A minibinder for a FimB/Mfa2 family fimbrial subunit

The target, a FimB/Mfa2 family fimbrial subunit from Muribaculaceae: MKLTCIRHLTGIITLLWGVIALGSLSSCDSAIYDDEGDCSVHYRVTFTYDMNMKWANAFPHEVKSVTLYIYDSNGQLVMSKTDNSAALASPDYFMDVEVLPGKYDLLVWATGKSPVDNPTAFEVASAAPGSAMNTLGAKMPLDGTADAGLYVDRDIVPLYHGIMRGVDFPDTYGNVTLGPVSLTKDTNVMQVLLQNTDGTTMNADDFSFYITAANNELDYLNKVVSTTQFSYRPWAMTLTSASLDKPEAQAASKAPARAQTEANGILAELSTGRLIDTRTPRLVVRRNSDGEDIISINLIQYLLMVKGEYNRQMSDQEYLDRNDNYSLMFFVDDNRNWYIAGGVYINGWRIVPPQDTEL

The starting binder, 78 residues long: GDDSNLVVLTDLEKKEIRLFRDKDVDLSSPDSLLKALKRRYPDADSVEKVKRKGDFVKFIVRKDGKEIGDNIFQLKKN

Structure prediction before any mutation:
């Protein structure tokens, strides 16, 4: 059976876009595709974010805005569509698109939500009609100056990227589901705890925390292309009391809550762009009194050391892409010697101090 | 004043970070760290050194085939 619905669909789609650009759509003909059983096609693009440590689709939970860019076989932009509505929270979410049947490349930039006020964000390049796919990168603005140092000291709106090449939009009828376009999250949050080993008060003003990097620009393939050096600085600094295992006599003493006016550590929260396994960003903790870097480590090497045995089959880059939240703990003593914590700092774990074990 | 080195241990079973001062541990020596780990995990039936990245050394502590400790140290130069 030969079906001519495809030419009708091609004509209808073209006419709808043309008529919207030139005048009234409702006066001509789109009503003929309101009939059930006509040969209309409905292309529906779906998205997934399961490139995470749970191996579960978190798109409905995390993504708050999605932009789909559709490119022809010559790499020229055919259309783009943004959805930032509550519909994204549905596990059955799809995006309706109107394009002629054909083979297309799909490019996605998407964002989540920062829990803090006035975050910074990557800015996606402008996508004019007919523009080339390879120009559609994203760049995060930097503060400061080249002479005084470039930096970011704000949380970053979560950024996601996806690409799906050579997608066939068939010349057929009915509902056609395409995708899912699989997203990778580009942004990370780092929690860096500097902990005193003897329970004495720490002052947040005594230390500076930062990550040196050159990763504020991504190309259309999600590759880091920037060479501009800058630093990520904390957007939050909190004085913390360790959950120390205190003796029963201390539970009977004056309120342990009054010891909360004295902090045992400093929690710094930093956010980063995409971490690349072959790059060498450095995590630095600097003592402000004399400018000494008491901690200066290759961040990527350290993060890959905490990669568990369960994750050993995962490539280094997949691990960095799947994990979007890192908790690091360092210990210092009164002589400003520092010690690296084994494994991962996990909030709610108990710290057992040495006074119970070295009599 | 304390010349003892701090050994930082992660106990996965108890969900604890345990701190020990040990004057005999040499933070530049993987063998010294191994001995300190064996003293601090008396229930362990094996301690495996895993050196993966630069100056970082990792030890996995097991009992009955289960990982009970996952300890990372940065080796210090003498």
């Amino acid at each position: 059976m030969k079906l001519t619905c495809i030419r009708h669909l091609t004509g209808i789609i073209t006419l709808l876009w043309g008529v919207i650009a030139l005048g009234s759509l409702s006066s001509c003909d789109s009503a003929i595709y309101d009939d059930e059983g006509d040969c209309s096609v409905h292309y529906r693009v779906t998205f997934t974010y399961d490139m995470n440590m749970k191996w579960a689709n978190a798109f409905p939970h995390e993504v708050k805005s999605v932009t789909l860019y559709i490119y022809d076989s010559n790499g020229q932009l055919v259309m783009s569509k943004t959805d930032n509505s509550a519909a994204l929270a549905s596990p059955d979410y799809f995006m309706d698109v109107e394009v002629l049947p054909g083979k297309y490349d799909l490019l996605v930039w998407a964002t989540g939500k920062s829990p803090v006020d006035n975050p910074t964000a990557f800015e996606v390049a402008s996508a004019a009609p007919g523009s080339a796919m390879n120009t559609l990168g994203a760049k995060m603005p930097l503060d400061g100056t080249a002479d005084a140092g470039l930096y970011v000291d704000r949380d970053i709106v979560p950024l996601y990227h996806g690409i799906m090449r050579g997608v066939d939009f068939p010349d057929t009828y009915g509902n056609v589901t395409l995708g899912p376009v699989s997203l990778t999250k580009d942004t990370n949050v780092m929690q860096v705890l500097l902990q005193n080993t003897d329970g004495t008060t720490m002052n947040a003003d005594d230390f500076s925390f930062y990550i040196t990097a050159a990763n504020n620009e991504l190309d259309y393939l999600n590759k880091v292309v920037s060479t501009t050096q800058f630093s990520y600085r904390p957007w939050a600094m909190t004085l913390t009391s360790a959950s120390l295992d205190k003796p029963e006599a201390q539970a009977a003493s004056k309120a342990p809550a009054r010891a909360q006016t004295e902090a045992n550590g400093i929690l710094a929260e930093l956010s980063t762009g995409r971490l690349i396994d072959t790059r060498t960003p450095r995590l630095v903790v600097r003592r402000n009194s004399d400018g000494e870097d008491i901690i200066s480590i290759n961040l990527i090497q350290y993060l890959l050391m905490v990669k568990g045995e369960y994750n050993r089959q995962m490539s280094d880059q997949e691990y960095l892409d799947r994990n979007d939240n890192y908790s690091l703990m360092f210990f210092v003593d009164d002589n400003r010697n520092w010690y690296i914590a084994g494994g991962v700092y996990i909030n709610g774990w108990r710290i057992v101090p040495p006074q119970d074990t070295e009599l | 004043g304390d010349d003892s080195n701090l050994v930082v241990l992660t106990d996965l079973e108890k969900k604890e970070i345990r701190l020990f001062r040990d004057k005999d541990v040499d933070l530049s020596s993987p063998d010294s760290l191994l001995k300190a780990l064996k003293r601090r995990y008396p229930d362990a039936d094996s301690v495996e050194k895993v050196k993966r990245k630069g100056d970082f050394v990792k030890f996995i502590v097991r009992k009955d085939g289960k990982e009970i400790g996952d300890n990372i140290f940065q080796l210090k130069k003498n």

The site had two parts. Binder strand 2 paired with the target backbone at Arg350 and Val352, laying Ile17 and Leu19 against target Phe331 and its neighbours. Binder Lys53, Phe56 and Ile72 covered a target helix around Met305. Below, residues numbered up to 78 are the binder's, and higher numbers the target's.

All structures and binding effects were computed, not measured, and may be mistaken. Each variant was made from the best design so far, the incumbent, and compared with it.

Variant 1. Predicted binding after T10M/R18V/Q74H was reduced. Arg18 had rested on target Val352, while Thr10 and Gln74 had only grazed Trp349 and Ile297. The variant could not be placed reliably, so its contacts offered no explanation.

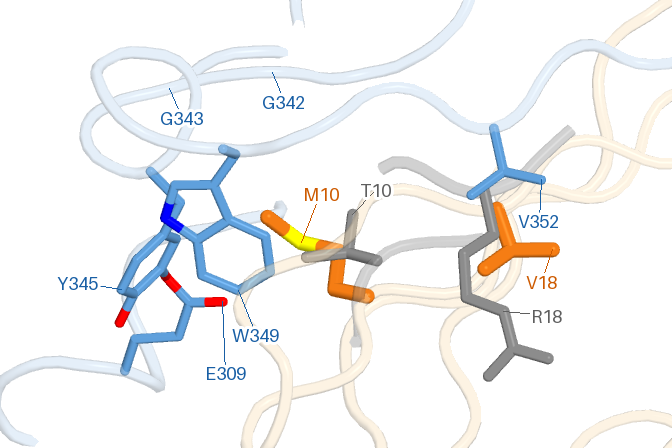
T10M/R18V near target Trp349 and Val352, with old side chains gray, new ones orange and target residues blue. The close-ups each come from a single predicted structure, whose polar contacts are dashed; only those that persist from model to model count as bonds in the text.

Variant 2. V8F/F20Y/R40L was expected to leave binding about as it was. Position 8 exchanged target Phe331 for Ile340 and Ala341, Tyr20 reached Gln355, and Leu40 made no lasting contact. Leu6 gained Pro354 and Leu19 a backbone hydrogen bond to Gln355, but Leu12 lost Trp349. Gains and losses perhaps cancelled, and the mutations were not kept.

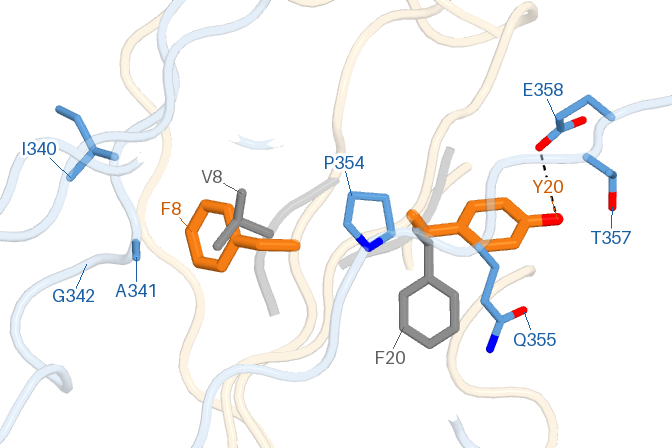
V8F/F20Y with target Ile340, Ala341 and Gln355.

Variant 3. The L19E/K53M/G54Y variant's modelled grip was far looser, with no dependable placement. Leu19 had nestled among target Phe331, Ile351 and Pro354, where burying a carboxylate would probably be costly. Methionine also could not preserve the salt bridge from Lys53 to Asp316, and tyrosine replaced a loop glycine, so blame could not be apportioned.

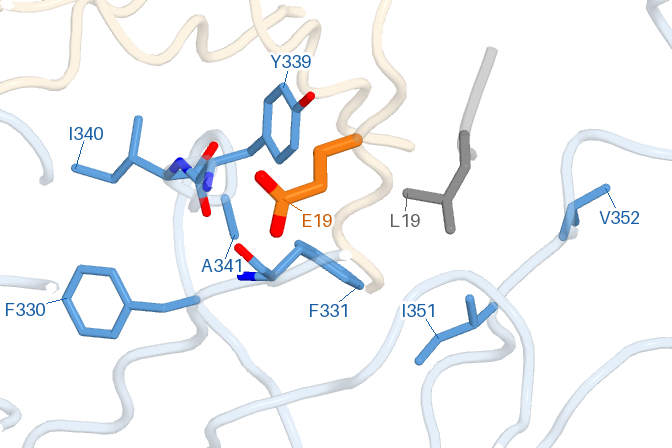
L19E with target Phe331, Ile351 and Val352.

Variant 4. The computed outcome of L6T/K15R/E16Q was a greatly destabilized complex of uncertain geometry. Leu6 had brushed target Thr197 and Pro354, Lys15 had lain against Trp349, and Glu16 had formed a salt bridge with Arg350. Neutral glutamine gave up that charge pair, though either companion mutation might have mattered more.

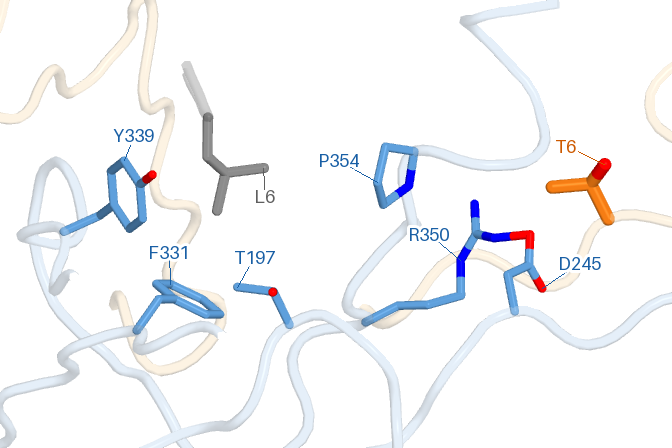
L6T with target Thr197, Tyr339 and Pro354.

Variant 5. What L12D/R21A/F56I produced was much weaker predicted binding, without a clear binding mode. Phe56 had spanned target Ile297, Gln301, Tyr302 and Met305, a surface isoleucine may have been too small to cover. The other mutations put a charge where Leu12 had met Trp349 and trimmed the side chain resting on Pro354.

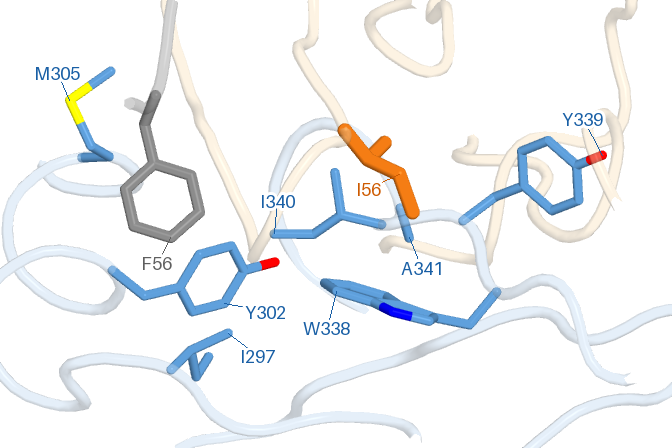
F56I with target Ile297, Tyr302 and Met305.

Variant 6. Binding after L12P/L19I/R21P was predicted to be reduced, and the binder's position was unresolved. The original residues had covered target Trp349, Phe331, Ile351 and Pro354. Proline lacks an amide hydrogen and may have distorted strand 2 at position 21, while isoleucine changed the shape presented to Phe331.

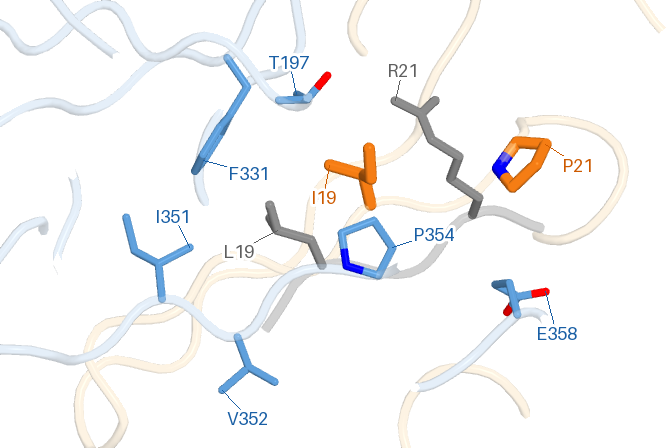
L19I/R21P with target Phe331, Ile351 and Pro354.

Variant 7. E16Q/F20L/K76L was expected to leave binding essentially unchanged, and the starting design remained the incumbent. Gln16 stayed on target Val352 and traded the Arg350 salt bridge for a hydrogen bond to Asp245. Neither new leucine engaged the target. The salt bridge thus appeared dispensable, shifting suspicion in variant 4 toward L6T or K15R.

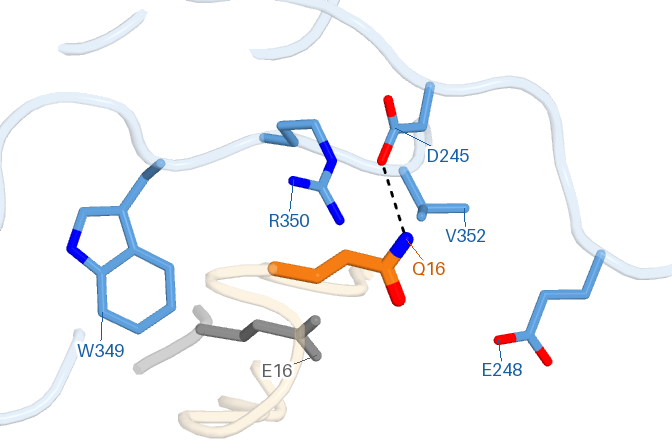
E16Q with target Asp245, Arg350 and Val352.

Variant 8. The I17V/R18V/Q74H variant's predicted grip was far tighter, and it became the incumbent. Val17 retained the backbone pairing and the contacts with target Phe331 and Trp349, adding Ala341. Val18, a good strand former, still met Val352, and the His74 ring settled against Trp338. The binder shifted, taking Val8 from Phe331 to Tyr339. Better overall seating plausibly explained the gain, but R18V/Q74H had not sufficed alongside T10M in variant 1.

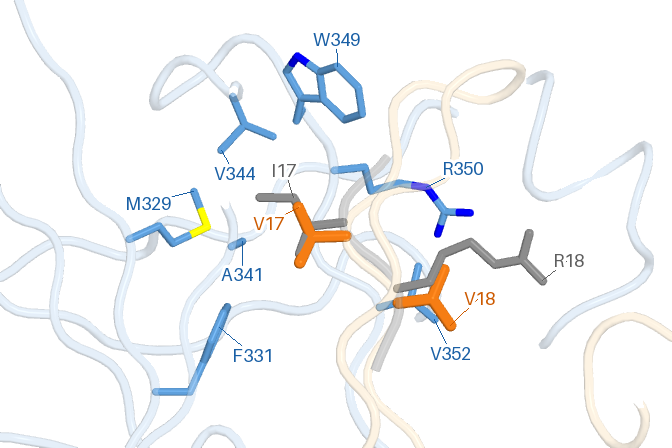
I17V/R18V with target Phe331, Ala341, Trp349 and Val352.

Variant 9. The modelled outcome of T10M/L12F/V17I was a severely destabilized complex. All three positions left target Trp349 as the binder moved: Met10 went to Leu193, Phe12 to Gln191, Leu267 and Ser327, and Ile17 to Thr240. Backbone pairing at positions 15 and 17 was lost, and the new packing apparently could not replace it.

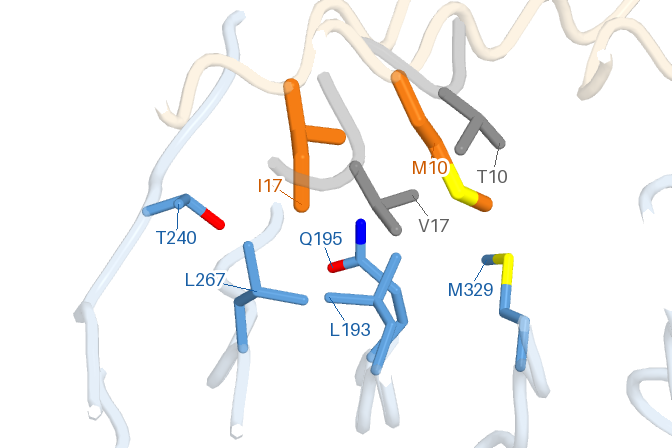
T10M/V17I with target Leu193 and Thr240.

Variant 10. What E16L/L19G/F56M produced was far weaker computed binding and no trustworthy arrangement. Glu16 had leaned on target Val352. Glycine removed the leucine side chain that covered Thr197, Phe331 and Pro354, probably loosening the strand too, while flexible methionine replaced the ring against the target helix. Both parts of the interface may have suffered.

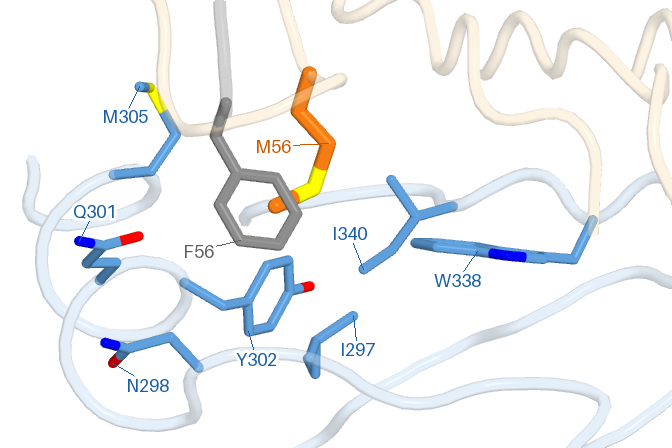
F56M with target Ile297, Tyr302, Met305 and Ile340.

Variant 11. Predicted binding after T10M/V17I/K49Q was improved, making this the incumbent. The longer Met10 bridged target Ala341 and Trp349, while the restored Ile17 left those residues for Met329 and Ile351, keeping Phe331 and its backbone bonds. Together they seemed to cover more hydrophobic surface, and Leu6 also gained Pro354. Yet the same pair had fared badly in variant 9, with Phe12 and Lys49. Indeed, only K49Q separated this design from variant 1. Position 49 had no persistent target partner, so the contacts did not explain that difference.

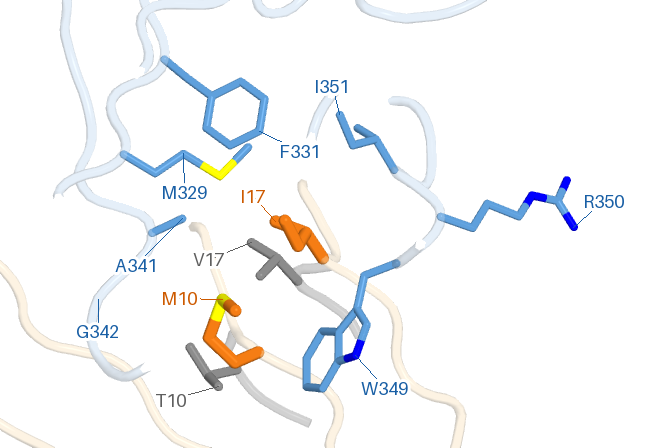
T10M/V17I with target Met329, Phe331, Ala341, Trp349 and Ile351.

Variant 12. V18I/F20E/K58L was expected to weaken binding sharply. Val18 had sat on target Val352, Lys58 had skimmed Met305, and Phe20 had made no sustained contact. No reliable complex emerged, and these modest contacts did not account for so large a loss.

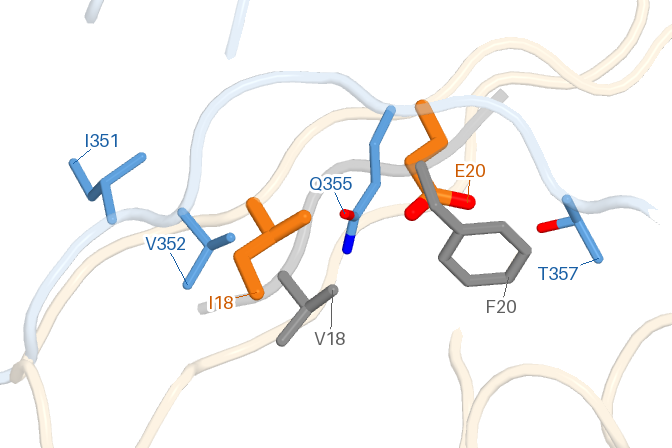
V18I/F20E with target Val352, Gln355 and Thr357.

Variant 13. The L12A/K51Y/I72A variant's computed grip was much looser, and its placement doubtful. The alanines shortened Leu12, which had touched target Trp349, and Ile72, which had fitted against Tyr302, Met305, Val306 and Gly342. Tyrosine was also unlikely to reproduce the hydrogen bonds from Lys51 to the backbone of Leu304 and Lys307. Any of these losses could have contributed.

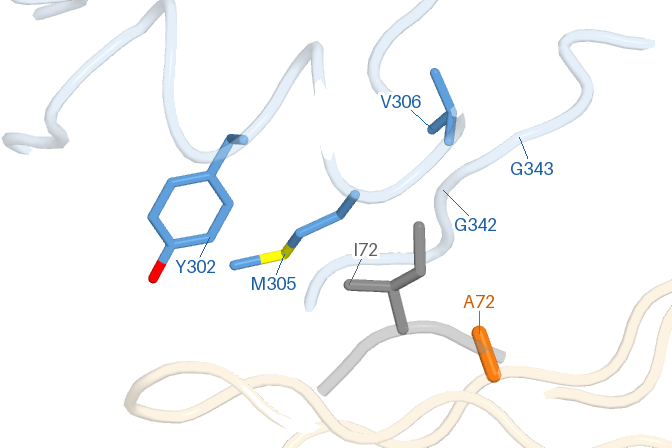
I72A with target Tyr302, Met305 and Val306.

Variant 14. The predicted outcome of S4E/K15G/R39L was a much less stable complex with no settled orientation. Ser4 had touched target Asn337 and hydrogen-bonded to Tyr339, a role perhaps unsuited to a larger, charged residue. Glycine removed the Lys15 side chain from Trp349 and may have frayed the pairing with Arg350. Arg39 had lain outside the interface.

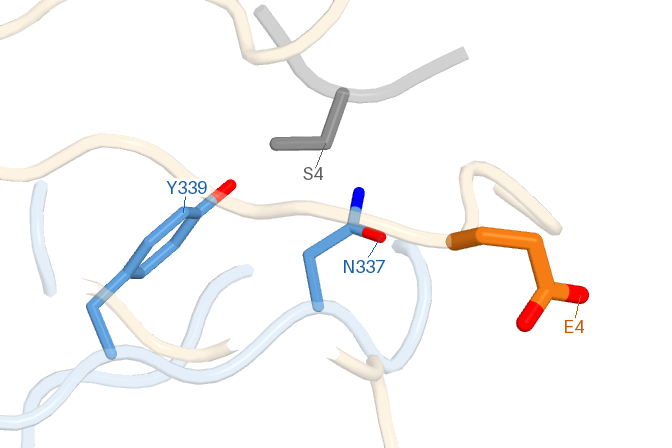
S4E with target Asn337 and Tyr339.

Variant 15. What K15R/L27I/G54R produced was far weaker modelled binding, with the interface undefined. Leu27 and Gly54 had only brushed target Tyr339 and Gln301. Every variant altering Lys15 or Gly54 had fared badly, suggesting that lysine suited Trp349 and glycine suited its loop, although neither was changed alone.

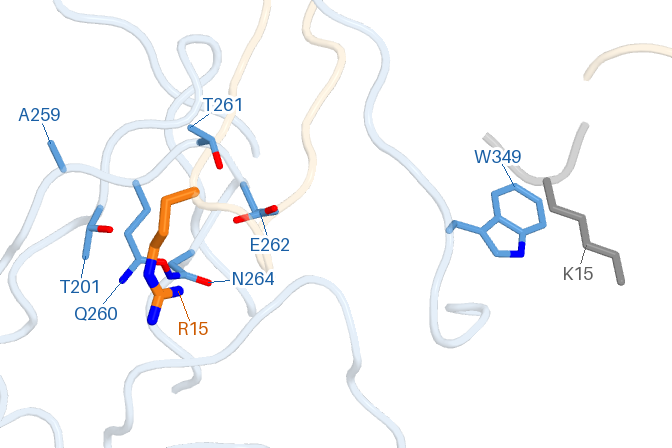
K15R with target Glu262, Asn264 and Trp349.

Variant 16. Binding after S4Y/L6N/E16D was predicted to be greatly reduced, and no firm placement was found. Polar asparagine probably matched target Thr197, Tyr339 and Pro354 less well than Leu6 had. Tyrosine may have crowded the serine's niche by Asn337, and aspartate offered less reach toward Val352.

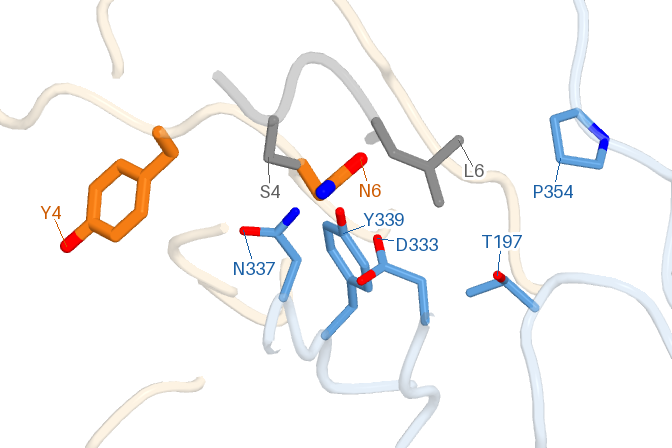
S4Y/L6N with target Thr197, Asn337, Tyr339 and Pro354.

The best design was variant 11, which carried T10M/R18V/K49Q/Q74H and was predicted to bind far better than the start: GDDSNLVVLMDLEKKEIVLFRDKDVDLSSPDSLLKALKRRYPDADSVEQVKRKGDFVKFIVRKDGKEIGDNIFHLKKN

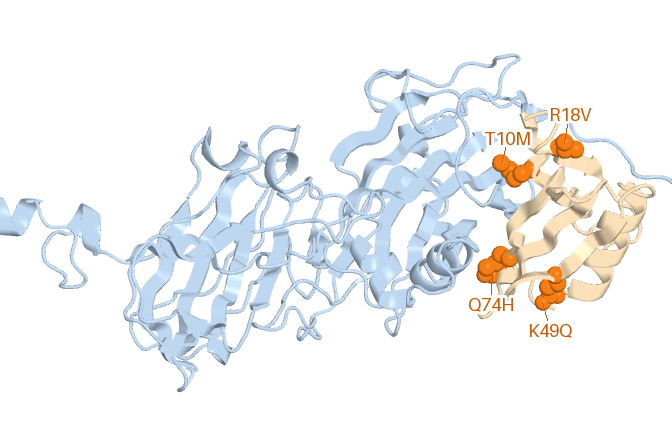
The final complex, with the target pale blue, the binder pale orange and side chains differing from the start as orange spheres.

The predictions favoured a binder strand paired with target Arg350 and Val352 through the backbone of positions 15, 17 and 19. It carried lysine at 15, isoleucine or valine at 17 according to context, valine at 18 and leucine at 19. Nonpolar Leu6, Val8, Met10 and Leu12 extended the cover over target Tyr339, Ala341 and Trp349, flanked by small, polar Ser4, while His74 met Trp338. At the target helix, they favoured aromatic Phe56 and bulky aliphatic Ile72, with Lys51 and Lys53 supplying hydrogen bonds and a salt bridge.

They disfavoured variants that put charge or polarity into hydrophobic contacts, shrank Leu19, Phe56 or Ile72, replaced Gly54, or introduced glycine or proline into the pairing strand. Because the mutations came in groups, these preferences remained inferences about combinations.